# Nanobody mutations at the interface with a STAS domain-containing protein

The target is a STAS domain-containing protein from Pseudomonadota.

Target sequence: MIYLDCSGVHFGSQLDEKHLFEWAMEISGVLRWEQDTLVVRTNLSQASLRDLLALFSRYQIPMAQLSQFRTSKNEDWFAAPKTYWYNRVFGKPAR

Starting nanobody, numbered sequentially along the chain: DVQLQASGGGSVQAGGSLRLSCVASQNISSFNVVGWYRQVPGSQRERVALITGPAILYAGSVEGRFTISRDNAKNSIYLQMNNLKPEDSAVYYCRALGEGNYWGQGTQVTVSS

Modelled complex:
Amino acid sequence: MIYLDCSGVHFGSQLDEKHLFEWAMEISGVLRWEQDTLVVRTNLSQASLRDLLALFSRYQIPMAQLSQFRTSKNEDWFAAPKTYWYNRVFGKPAR
Amino acid sequence: DVQLQASGGGSVQAGGSLRLSCVASQNISSFNVVGWYRQVPGSQRERVALITGPAILYAGSVEGRFTISRDNAKNSIYLQMNNLKPEDSAVYYCRALGEGNYWGQGTQVTVSS
Repeated sequence: MIYLDCSGVHFGSQLDEKHLFEWAMEISGVLRWEQDTLVVRTNLSQASLRDLLALFSRYQIPMAQLSQFRTSKNEDWFAAPKTYWYNRVFGKPAR
Repeated sequence: DVQLQASGGGSVQAGGSLRLSCVASQNISSFNVVGWYRQVPGSQRERVALITGPAILYAGSVEGRFTISRDNAKNSIYLQMNNLKPEDSAVYYCRALGEGNYWGQGTQVTVSS
């Protein structure tokens, strides 16, 4: 199981807050919430990882935590420099 | 599992410096996320500084004044706190996160004006 820090989210409304918690639970491989900590399976499908990336991006949760899901099998798409998440997950390329 | 022991807190006048230390009982190099959080009584615990994968992140209120580091050989996480302000007064907790979720017991920092 992998534990992700989702603390510090600013919600514009109660419905906005409800959507974060419910959206996360709809993602395959998400196991549960423990307060502000999201618990997920160690092995996520491409679809689930894309959903998690979108959730973290929309709610401005620190995306660099998702770098730990990088594997040799997903590197071609997950760590491709042209993805919208690359800099926020992996940091800027070394100069 | 993993035990985290935080130390280095204390009382200091505004403008002063402190260095917090957090020693892990086991290898911390396997944790993708290590960091420092703080809590003022009656408030939620807030993220102060985080090392996660290739990134180091700071709360805006501490950026430029605090520096997080890790020493994997010593199983330790540090927070160098410079130019301390009264609003930095809190209990500071270290955390290691990944295949587990571990917290230190906290260390009190008190900054007087």

All structures and outcomes described here are computed, and none has been measured.

## CDR3 and the target's N-terminal strand

Step 1, R95N, gives a much poorer predicted binder than the starting design. Binder R95 forms a salt bridge with target D5 and a hydrogen bond with target T37, whereas the variant has no reliable placement on the target. Asparagine is neutral and probably too short to maintain these contacts.

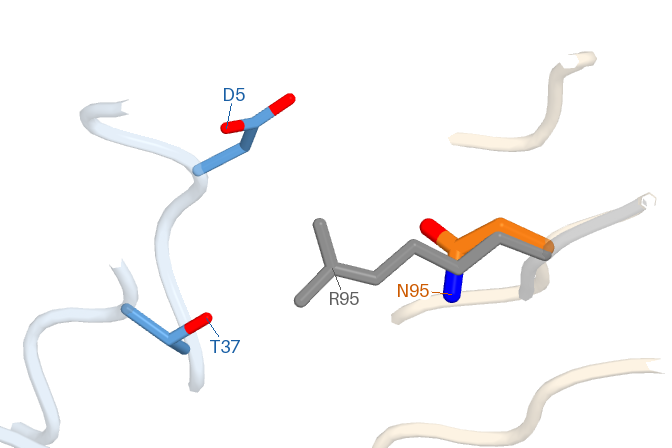
R95N overlaid on the earlier pose near D5 and T37, with the old side chain gray, the new one orange and target residues blue. Throughout, dashed lines are the polar contacts of just the one model drawn; the description keeps to bonds found in a majority of the models.

Step 2 introduces G98N, and the modelled interface deteriorates sharply. Binder G98 makes a backbone-to-backbone hydrogen bond with target Y3, but with asparagine the binding position becomes uncertain. This close approach may need glycine's small size or backbone freedom.

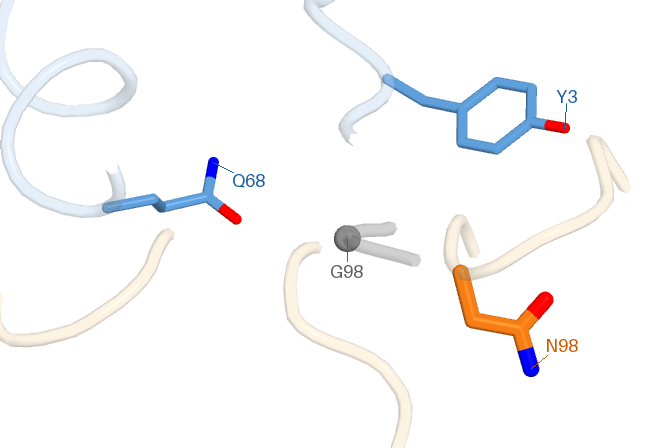
G98N with target Y3 and Q68.

In step 3, L97D with G100S is predicted to be very harmful. Binder L97 lies against target Y3, L4 and D5, while G100 only grazes Y3, and the variant finds no clear placement. Aspartate would replace a hydrophobic contact with a negative charge beside D5, although either mutation could be responsible.

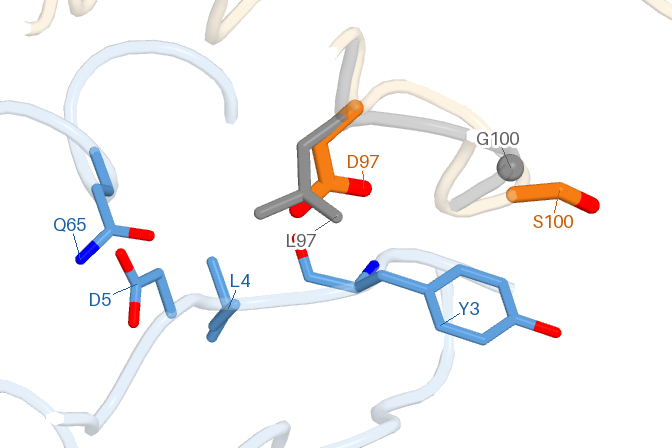
L97D and G100S overlaid on the earlier pose, with target Y3, L4, D5 and Q65.

G100K, in step 4, also yields a far poorer predicted binder. Its position on the target is unresolved, a result that the marginal contact between G100 and target Y3 does not explain. The loop's shape may depend on this glycine.

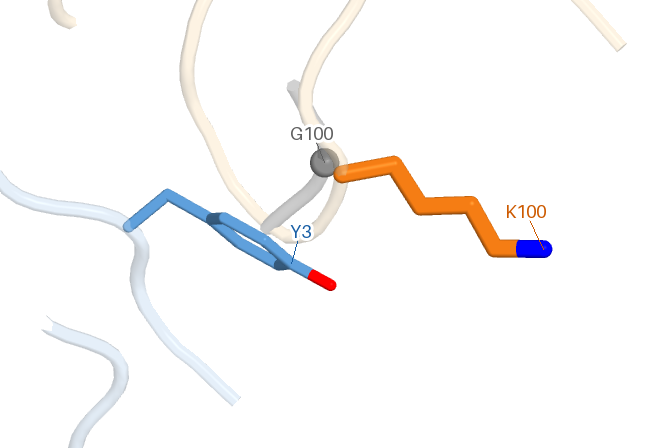
G100K with target Y3.

With G98Y in step 5, the modelled interface deteriorates severely. No dependable arrangement replaces the one in which G98 bonds to the backbone of target Y3. An aromatic ring fares as badly as an amide here, suggesting little tolerance for a side chain.

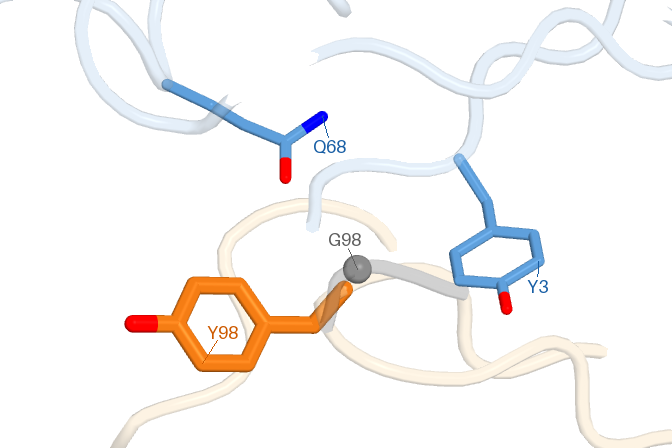
G98Y with target Y3 and Q68.

## CDR1 at the target helix, and the CDR3 loop

Step 6, N32Y, gives a better predicted binder and becomes the best design so far. Binder N32 rests only against target Q68, whereas tyrosine contacts both S67 and Q68 and hydrogen-bonds to S67. A broad ring with a polar tip plausibly suits this polar helix surface. Binder P54 loses its contact with target F90, but the net effect is favorable.

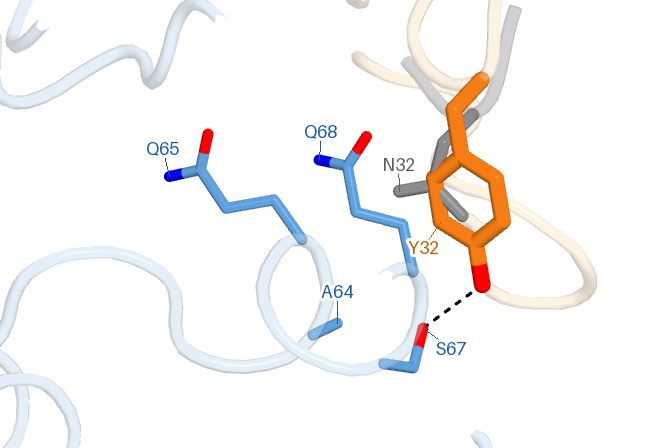
N32Y with target A64, Q65, S67 and Q68.

In step 7, G100M is predicted to be strongly harmful relative to this design. Methionine, like glycine, hardly reaches target Y3. Elsewhere, binder R95 loses its salt bridge with target D5, and binder L97 its contact with target L4. The damage therefore seems indirect, perhaps through a reshaped CDR3.

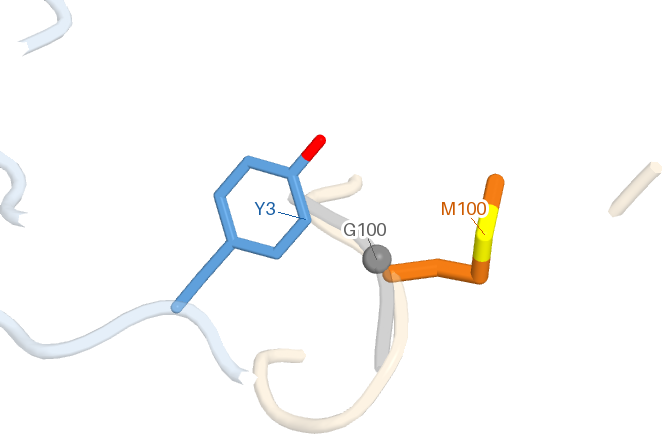
G100M with target Y3.

## Contacts across the three loops

Step 8 combines Y32R and R95K, producing a much poorer predicted binder. The model cannot settle on a complex once Y32, at target S67 and Q68, and R95, at target D5 and T37, are both replaced. Lysine retains the charge but lacks arginine's forked hydrogen-bonding group. Its effect cannot be separated from the loss of the tyrosine.

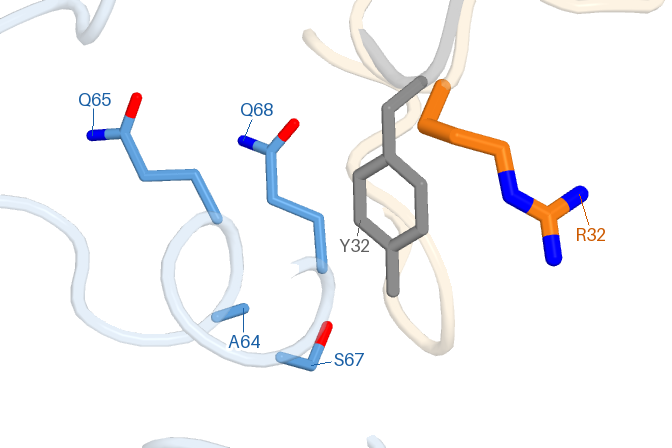
Y32R overlaid on the earlier pose, with target A64, Q65, S67 and Q68.

In step 9, L57F and N101D make the modelled interface deteriorate greatly. Beforehand, binder L57 brushes target P62 and A64, and N101 lies against target Y3. Afterwards the placement is uncertain. The added bulk, the new negative charge or both could be the cause.

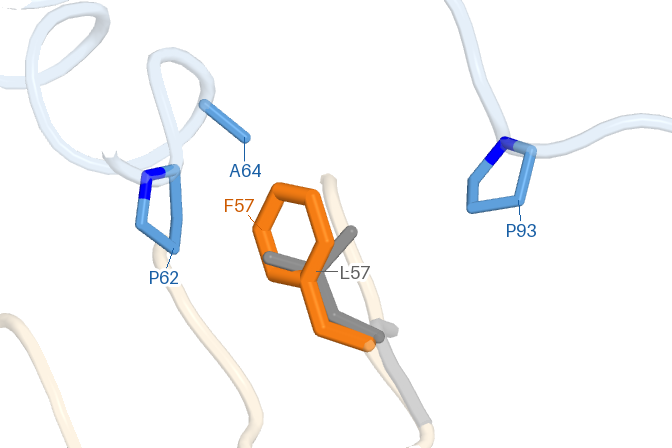
L57F overlaid on the earlier pose, with target P62, A64 and P93.

Step 10 pairs L97F with E99Q and is predicted to be helpful, so both mutations join Y32 in the best design so far. F97 keeps leucine's contacts with target Y3 and D5 but not L4. Q99, like the glutamate, is peripheral, just reaching target M1 and I2. Binder T52 loses its hydrogen bond and packing with target Q65. These contacts do not explain the gain, and neither mutation can be credited alone.

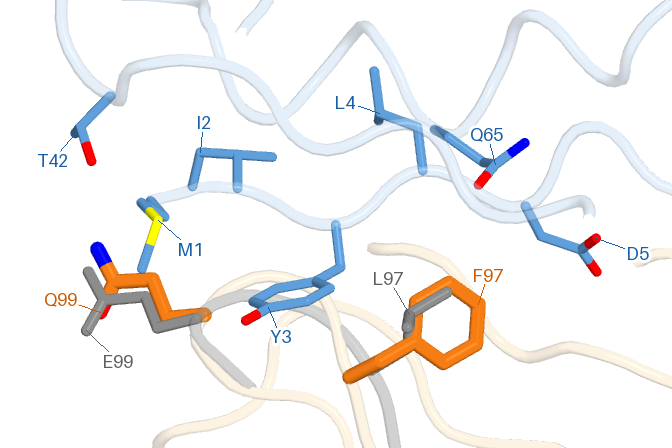
L97F and E99Q with target M1, I2, Y3, L4, D5, T42 and Q65.

Y32L with R95G, in step 11, gives a far poorer predicted binder. In the best design so far, Y32 packs against target S67 and Q68 and hydrogen-bonds to S67 and the Q68 backbone, while R95 bonds to target T37. Neither replacement has a side chain capable of hydrogen bonding, which may be why no convincing complex emerges.

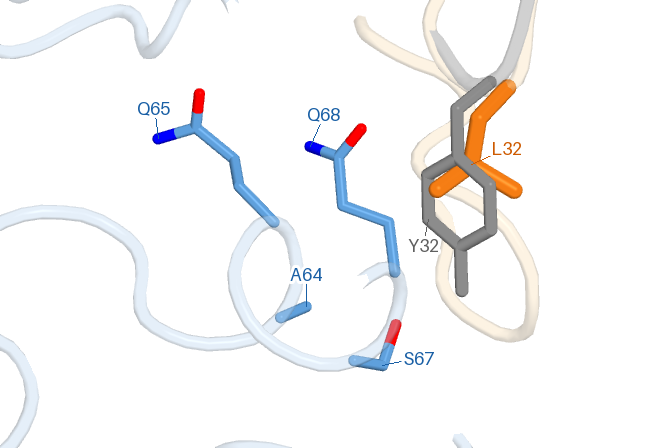
Y32L overlaid on the earlier pose, with target A64, Q65, S67 and Q68.

## CDR2 and the target's helical surface, with CDR1 and CDR3

Step 12 introduces P54D and G98N, and the modelled interface deteriorates sharply. Binder P54 only skims target S67 and K92, G98 bonds to the target Y3 backbone, and the variant has no reliable placement. G98N alone had this effect in step 2, so little can be learned about aspartate at position 54.

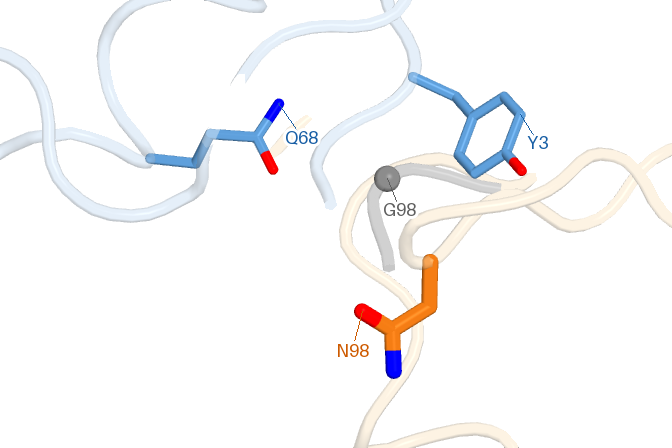
G98N overlaid on the earlier pose, with target Y3 and Q68.

P54Y, in step 13, yields a better predicted binder and is carried forward as the best design so far. Where proline has only glancing contacts, tyrosine packs against target S67, R70 and F90. Its ring probably spans a gap that proline cannot, offering an aromatic surface to both the arginine and the phenylalanine.

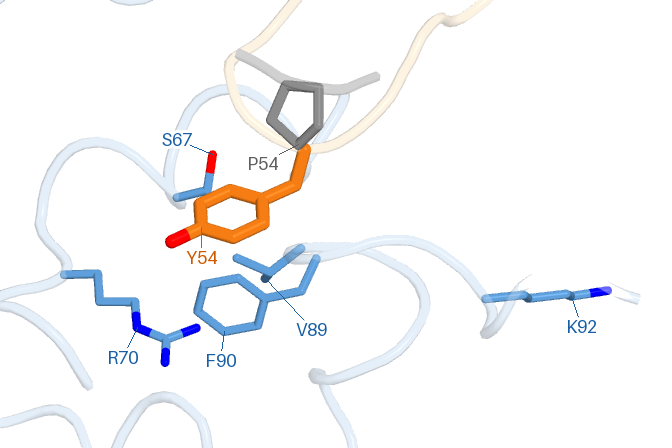
P54Y with target S67, R70, V89, F90 and K92.

In step 14, G53A is predicted to be harmful, though less so than the earlier losses. Glycine lightly touches target S67, while alanine makes no consistent contact. Binder V33 gains contacts with target Q65 and Q68, but Y32 loses both hydrogen bonds and its packing against S67. The added methyl group may shift how the neighboring loops sit on the helix.

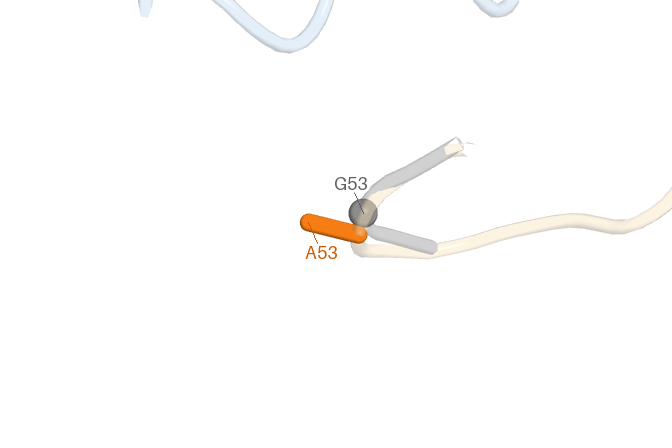
G53A, with no target residue close enough to be drawn.

Step 15, Y32N with G98N, gives a much poorer predicted binder. It removes the tyrosine that engages target S67 and Q68 and the glycine that bonds to target Y3, leaving the complex poorly defined. Earlier steps already favor Y32 and G98 individually over asparagine, so both changes may contribute.

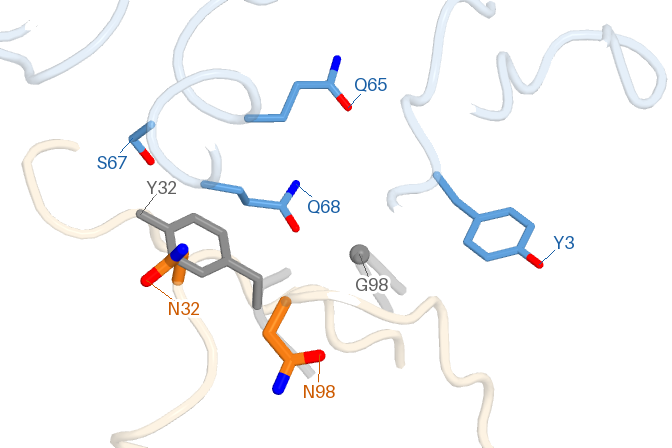
Y32N and G98N with target Y3, Q65, S67 and Q68.

In step 16, L57F with G98E makes the modelled interface deteriorate severely. Binder L57 had packed against target A64 and G98 had bonded to target Y3, but the variant cannot be placed with confidence. The result fits the other G98 replacements, and L57F is never tested alone.

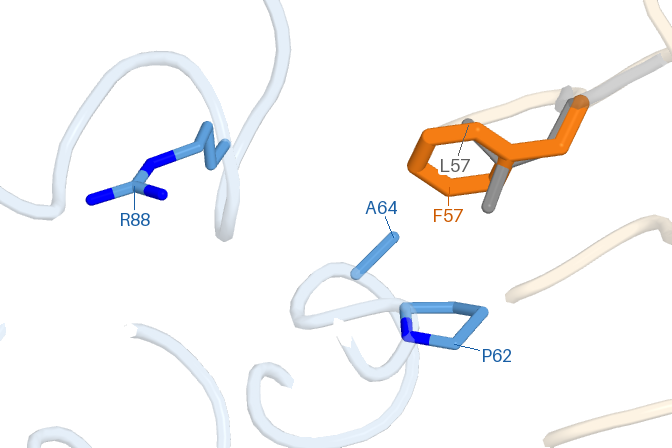
L57F overlaid on the earlier pose, with target P62, A64 and R88.

## What the target wants from a binder

The best design overall comes from step 13 and carries N32Y, P54Y, L97F and E99Q. It is a much better predicted binder than the start, and its interface is modelled with confidence.

Final sequence: DVQLQASGGGSVQAGGSLRLSCVASQNISSFYVVGWYRQVPGSQRERVALITGYAILYAGSVEGRFTISRDNAKNSIYLQMNNLKPEDSAVYYCRAFGQGNYWGQGTQVTVSS

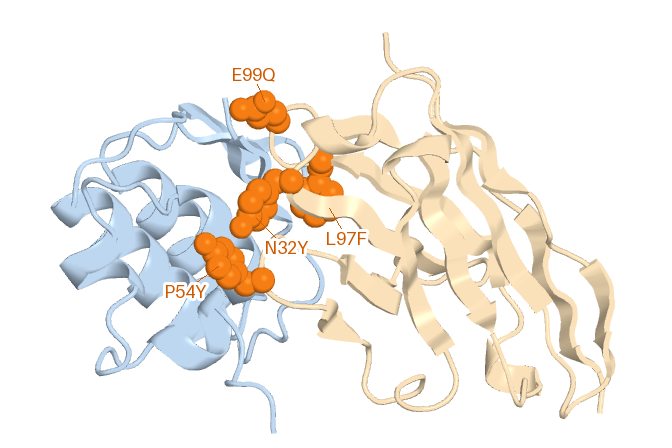
The final complex, with the target pale blue, the binder pale orange and the side chains that differ from the start as orange spheres.

On the target's N-terminal strand, the predictions favor positive charge and hydrogen-bond donors around D5. Binder R95 forms a salt bridge with D5 and bonds to target T37. Framework residues, never mutated here, reinforce this site: Y37 bonds to D5, and R47 pairs with D5, bonds to target S7 and rests against target P62. Nearby, binder F97 covers D5, while G98 and N101 engage target Y3. Position 97 accommodates leucine or phenylalanine, the latter tested only alongside Q99.

On the helical surface, the predictions favor tyrosine at binder position 32, for packing and hydrogen bonding with target S67 and Q68, and at position 54, to reach target S67, R70 and F90. Binder T52 and L57 add packing against target A64.

The predictions argue against replacing R95 or the glycines at 53, 98 and 100. G53 and G100 make little direct contact, yet mutating them can disrupt bonds made by other residues. L97D, L57F and N101D also warrant caution, although each appears only in combination with another mutation.